Nanobody replacements against a Rhizorhabdus nuclear transport factor 2 family protein

A methionine sits in a loop of the target, with helices and strands lining the site around it. The target is a nuclear transport factor 2 family protein from Rhizorhabdus, possibly a single domain of it, and the binder is a nanobody. All structures and binding effects here are predicted, and none is measured.

Target sequence: MAALTACSVEERGALEAVAIAYCRAVDRIGDVDGVLDLFTPDAVYDLSGIGMGEFAGHEGIRGFFEAAFPTMTHAAHYVSNFAVLAFDGPSAEAEGYVHAFARNVDGSMIDVKACYRFAFALDDAGWKISGLSIRLLLPPAS

Starting nanobody: QVQLQESGGGLVQPGGSLRLSCAASGTGSGILAMGWYRQAPGKERELVASINRFGGTEYAESVEGRFTISRDNVKNTLYLQMNSLKPEDTAMYYCRDIVSDSWGQGTQVTVSS

Numbering is sequential along each chain, with no antibody scheme. The loop methionine is the target's Met52, touched at the start by the binder's Leu32 in CDR1 and its Asn52 and Phe54 in CDR2. Each trial makes replacements in the binder and is compared with the template, the best design so far.

Trial 1. Swap Ser102 to Asp in CDR3 and the binder is predicted to end up much weaker. Serine has no steady contact with the target, yet the variant finds no reliable pose. The contacts do not explain the loss.

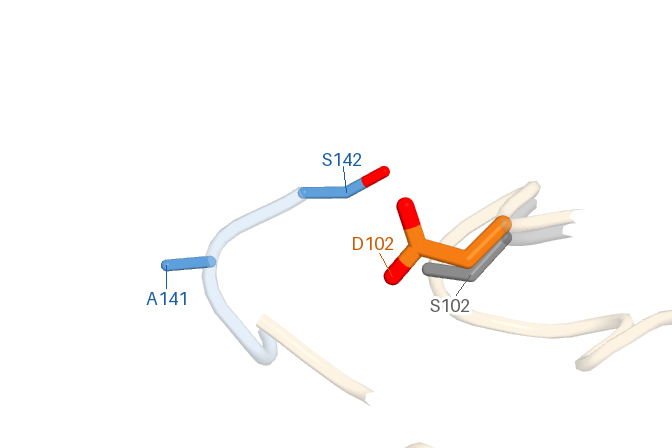
Ser102 to Asp, overlaid on the template's pose near target Ala141 and Ser142, with the old side chain gray, the new one orange and target residues blue. Here and below, any dashes link polar atoms that lie close in one sampled model; a bond that most other predictions lack is treated as absent in the text.

Trial 2. With Ser29 to Arg in CDR1, the binder is expected to bind far less tightly. Serine rests against the target's Asp111. Arginine could in principle pair with that acid, but no dependable complex emerges, perhaps because the long side chain lacks room.

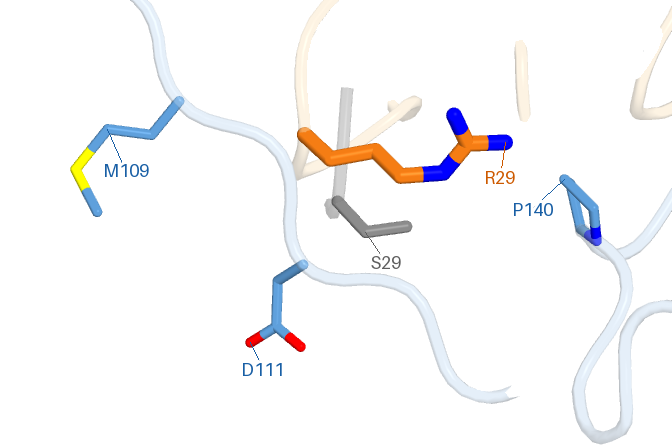
Ser29 to Arg, overlaid on the template's pose, with target Met109, Asp111 and Pro140.

Trial 3. Phe54 to Ala with Ser102 to Arg leaves the modelled hold on the target much looser, with no settled pose. Phe54 lies against the target's Met52, Phe64, Ala68 and Met72, a hydrophobic patch that alanine is too small to cover. That is a plausible cause, but the new charge at 102 may also contribute.

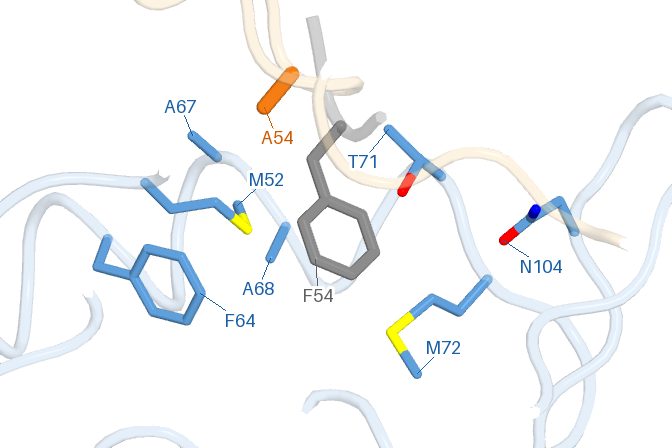
Phe54 to Ala, with target Met52, Phe64, Ala68 and Met72.

Trial 4. As for Arg53 to Tyr in CDR2 with Ser100 to Tyr in CDR3, predicted binding improves. Arg53 hydrogen-bonds to the target's Ser108 and leans on Ile110. Tyr53 keeps both, reaches Asn104 and adds hydrogen bonds to the backbone of Ser108 and Met109. Tyr100 extends serine's contact with the target's Pro140 to Leu136 and Pro139, while the binder's Asn73 loses its hydrogen bond to the target's Asp106. This trial alone cannot divide the credit, and both tyrosines enter the template.

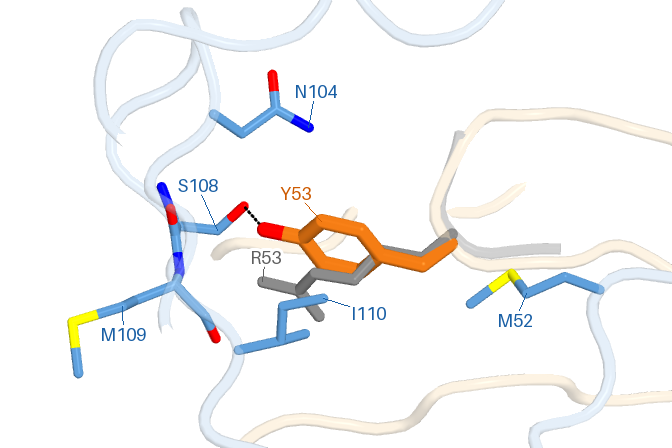
Arg53 to Tyr, with target Asn104, Ser108, Met109 and Ile110.

Trial 5. Asn52 to Trp with Phe54 to Ser probably makes a much worse binder, according to the prediction. Both original residues touch the target's Met52, and the variant cannot be placed with confidence. Tryptophan may crowd the methionine, or serine may leave the hydrophobic patch uncovered.

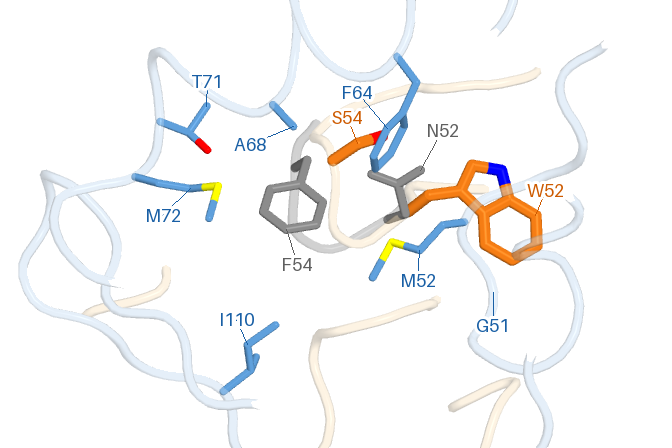
Asn52 to Trp and Phe54 to Ser, overlaid on the template's pose, with target Met52, Phe64, Ala68 and Met72.

Trial 6. Swap Leu32 to Phe and Tyr100 to Ile, and the modelled binder ends up far weaker, its pose uncertain. Leu32 nestles among the target's Ile50, Met52, Ile110 and Val112, where a rigid ring may fit poorly. Tyrosine's contacts with Leu136, Pro139 and Pro140 are also at stake, so the cause stays open.

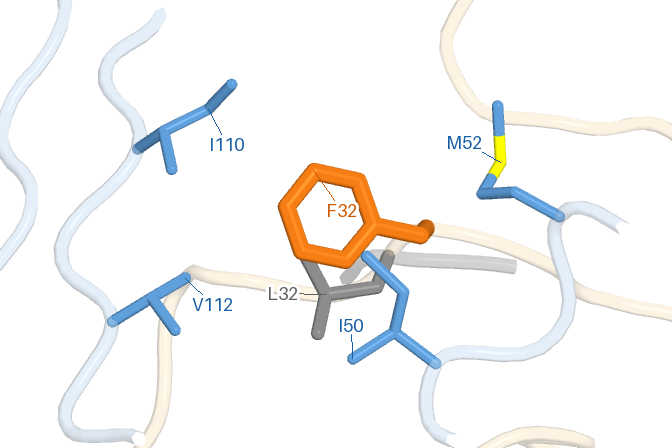
Leu32 to Phe, with target Ile50, Met52, Ile110 and Val112.

Trial 7. With Tyr53 to Ser, the binder is expected to bind much less tightly. Serine only grazes the target's Met52 and Ile110, giving up the contact with Asn104 and the hydrogen bonds to Ser108 and Met109. The binder's Ser29 also loses a backbone hydrogen bond with the target's Asp111. New contacts, binder Phe54 with target Thr71 and binder Asn73 with target Asp106, do not compensate. A hydroxyl apparently needs the ring's reach to be useful here.

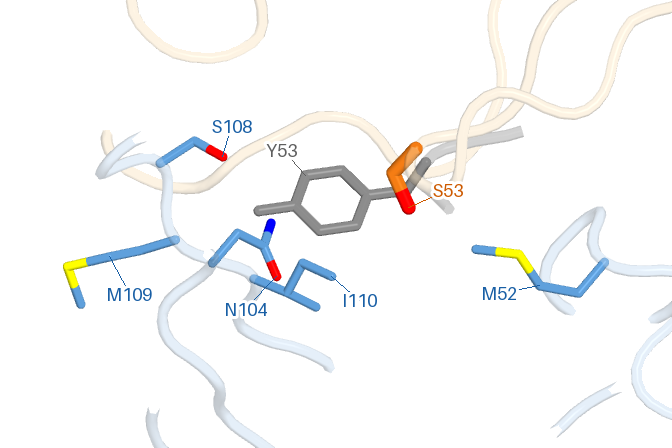
Tyr53 to Ser, with target Asn104, Ser108, Met109 and Ile110.

Trial 8. Tyr53 to Asp with Tyr100 to Phe leaves the predicted hold far looser, and no trustworthy pose remains. Phenylalanine keeps a ring that could lie on the target's prolines, whereas aspartate is short and brings charge beside the target's Ile110. Position 53 is the likelier cause, though it is not isolated.

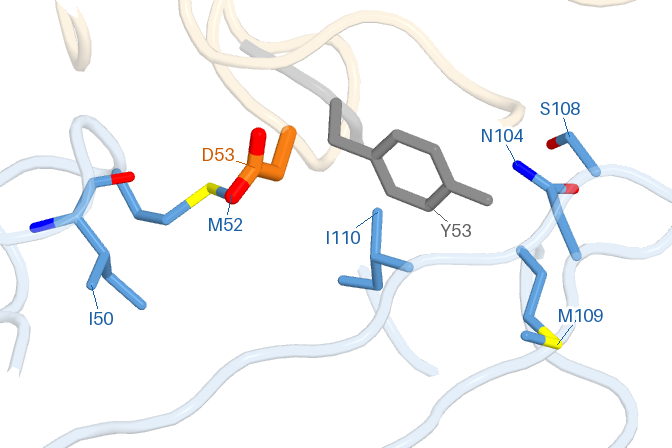
Tyr53 to Asp, overlaid on the template's pose, with target Asn104, Ser108, Met109 and Ile110.

Trial 9. In the case of Ser29 to Thr, computed binding improves. Serine touches the target's Asp111 and shares a backbone hydrogen bond with it, while threonine only brushes Met109, Ile110 and Asp111. The binder's Gly30 now pairs backbone to backbone with the target's Met109, and its Tyr100 slips off Pro139. The branched side chain may settle CDR1 differently along the target strand. Thr29 joins the template.

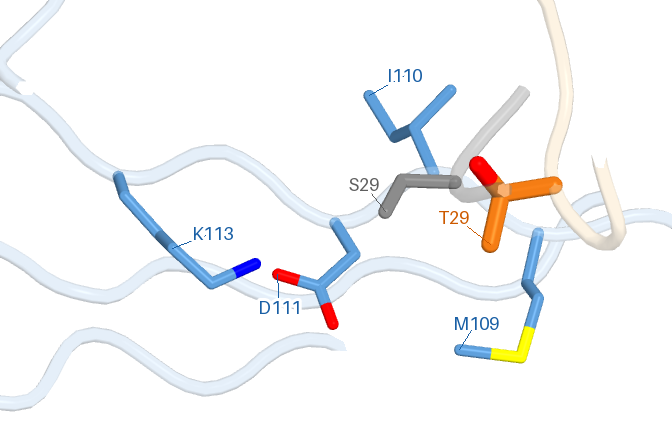
Ser29 to Thr, with target Met109, Ile110 and Asp111.

Trial 10. Tyr53 to Gly with Tyr100 to Ile is predicted to give a much worse binder, with no convincing placement. Glycine has no side chain to reach the target's Asn104 or Ser108, which echoes the serine result. Isoleucine's share, where tyrosine meets Leu136 and Pro140, cannot be separated.

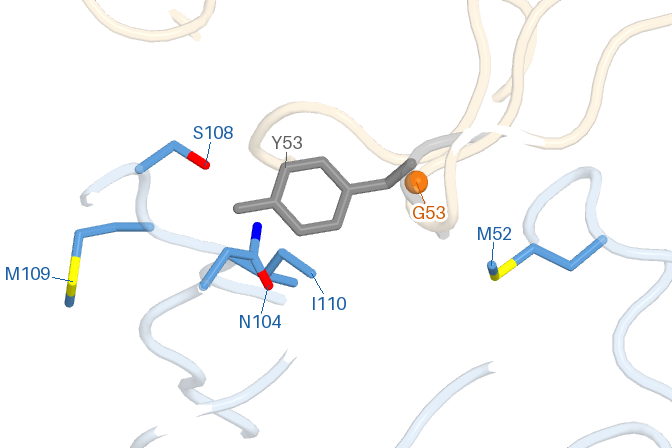
Tyr53 to Gly, with target Asn104, Ser108, Met109 and Ile110.

Trial 11. Swap Tyr100 to Ser and the binder is predicted to bind about like the template. Serine keeps the contact with the target's Pro140 and drops the one with Leu136. The ring therefore seems to add little, which suggests that Tyr53 drove the gain in trial 4. The template keeps Tyr100.

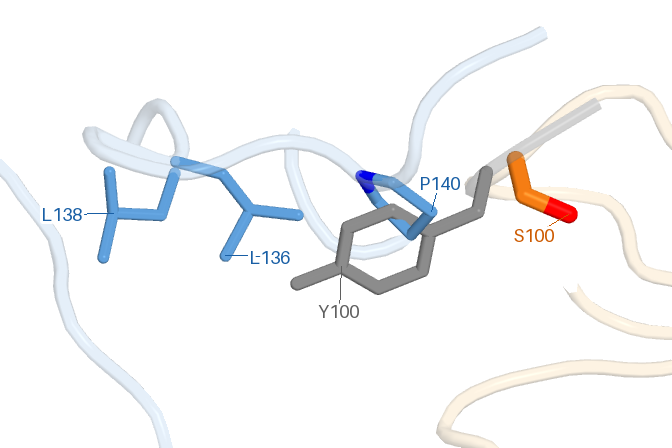
Tyr100 to Ser, with target Leu136, Leu138 and Pro140.

Trial 12. With Gly30 to Tyr and Asn52 to Glu, the binder is expected to bind far less tightly, and its position is unresolved. Gly30 hydrogen-bonds to the backbone of the target's Met109, and Asn52 touches the target's Met52. Either bulk against the strand or charge against the methionine could be responsible.

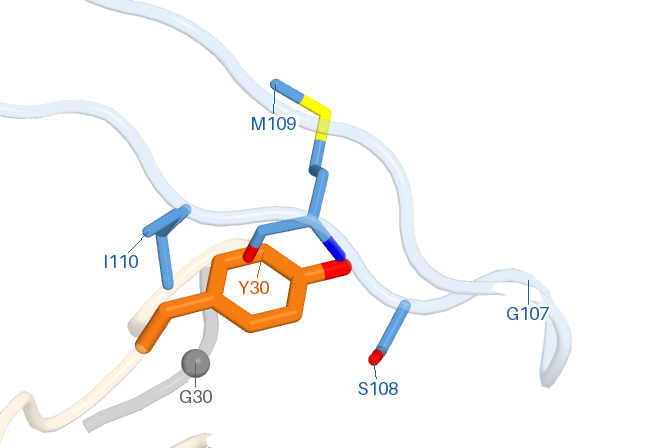
Gly30 to Tyr, overlaid on the template's pose, with target Ser108, Met109 and Ile110.

Trial 13. Thr29 to Ser with Leu32 to Arg leaves the computed hold much looser, without a reliable pose. Serine at 29 supports a complex in earlier designs, so suspicion falls on arginine. It would put charge where leucine meets the target's hydrophobic Met52, Ile110 and Val112.

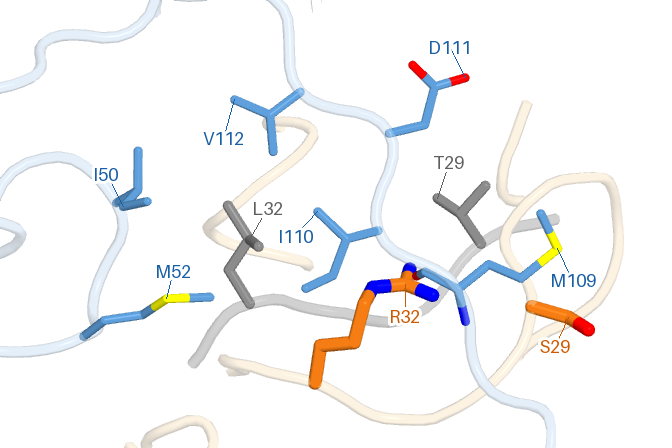
Leu32 to Arg and Thr29 to Ser, with target Met52, Ile110, Asp111 and Val112.

Trial 14. As for Thr29 to Tyr, predicted binding suffers badly. Threonine's light touch on the target's Met109, Ile110 and Asp111 gives way to no dependable pose. Together with the arginine result, this suggests that position 29 has room only for small side chains.

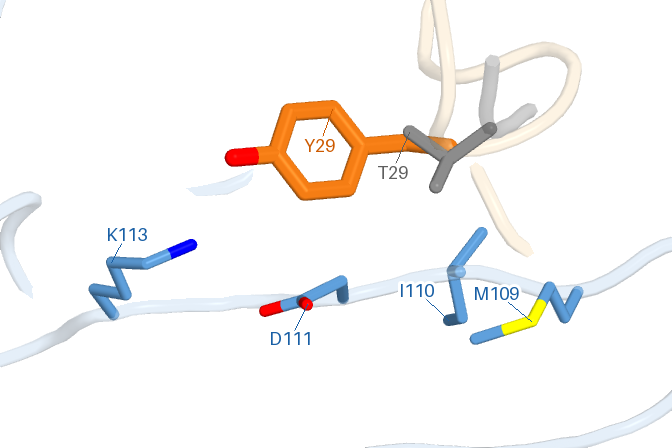
Thr29 to Tyr, overlaid on the template's pose, with target Met109, Ile110 and Asp111.

Trial 15. Asn52 to Phe with Tyr100 to Val probably yields a far worse binder in the model, with no settled arrangement. A ring may be too large where asparagine meets the target's Met52. Tyrosine's contacts with Leu136 and Pro140 matter little in trial 11, but branched valine could bring a cost of its own.

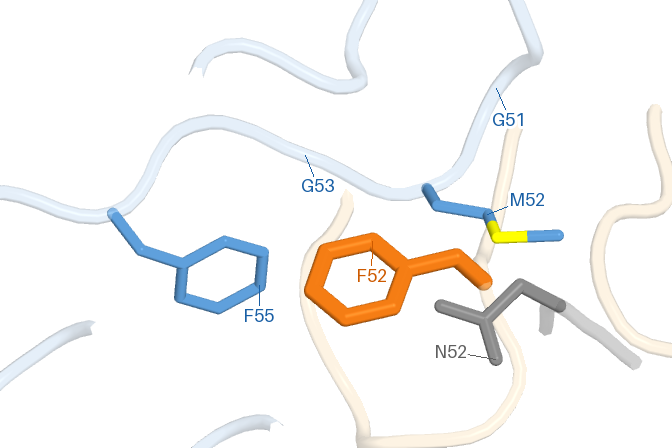
Asn52 to Phe, with target Gly51, Met52, Gly53 and Phe55.

Trial 16. Swap Val99 to Pro in CDR3 and the binder is predicted to end up stronger. Valine touches the target's Ile50 and Leu136. Proline keeps only Ile50, while the binder's Tyr100 regains the target's Pro139. The contacts alone do not explain the gain, but proline may stiffen the loop in a suitable shape. Pro99 is carried into the template.

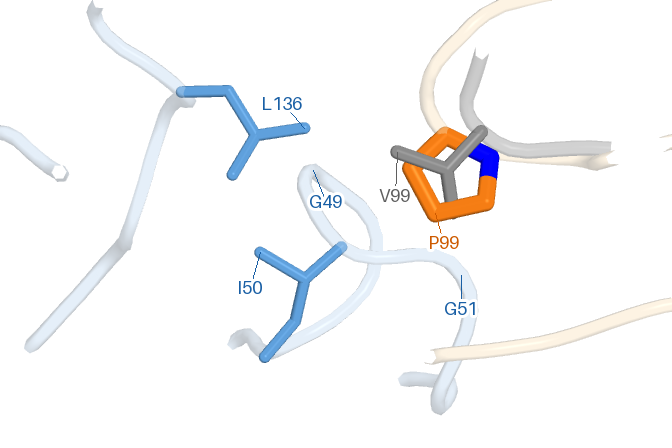
Val99 to Pro, with target Gly49, Ile50, Gly51 and Leu136.

Trial 17. With Gly30 to Ile, the binder is expected to bind less tightly. Isoleucine keeps the backbone hydrogen bond with the target's Met109 and adds contact with Ile110. The binder's Thr29, Tyr53 and Phe54 also gain packing on the target's Met109, Met52 and Ala67, respectively. However, Tyr53 loses its contact with the target's Asn104 and its hydrogen bonds to Ser108. The added bulk seems to displace it, trading polar contacts for less useful packing.

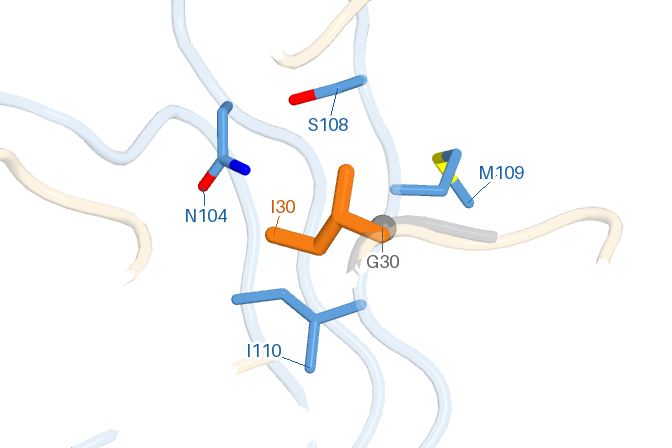
Gly30 to Ile, with target Asn104, Ser108, Met109 and Ile110.

The best design is that of trial 16, carrying Ser29 to Thr, Arg53 to Tyr, Val99 to Pro and Ser100 to Tyr. It is predicted to bind far better than the starting nanobody, with a confidently modelled interface.

Final nanobody: QVQLQESGGGLVQPGGSLRLSCAASGTGTGILAMGWYRQAPGKERELVASINYFGGTEYAESVEGRFTISRDNVKNTLYLQMNSLKPEDTAMYYCRDIPYDSWGQGTQVTVSS

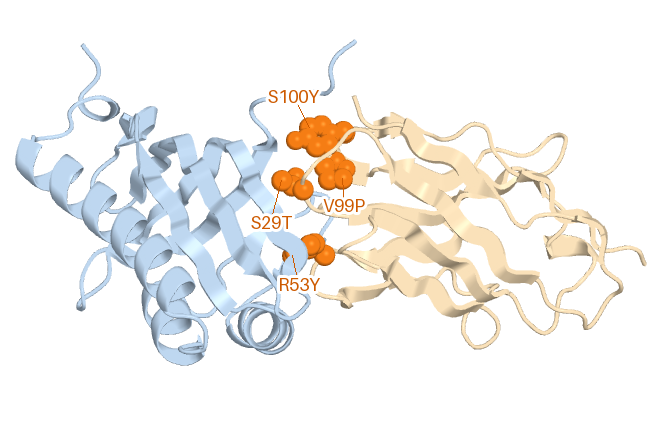
The whole final complex, with the target pale blue, the binder pale orange and side chains that differ from the start as orange spheres.

The predictions favor a hydrophobic core around the target's Met52, with binder Leu32 against Ile50, Ile110 and Val112, binder Phe54 against Phe64, Ala68 and Met72, and a compact, neutral Asn52 alongside. These three binder positions are changed only in paired replacements, so their individual requirements remain inferences. Along the target strand from Ser108 to Asp111, the evidence is more direct. The predictions favor tyrosine at binder position 53 for packing and hydrogen bonding, threonine at 29, and glycine at 30 for close backbone pairing. In CDR3 they favor proline at 99 beside the target's Ile50, and accept tyrosine or serine at 100. They argue against bulk at binder positions 29 and 30, short side chains at 53, aspartate at 102 and, less certainly, any charge or large change of size in the hydrophobic core.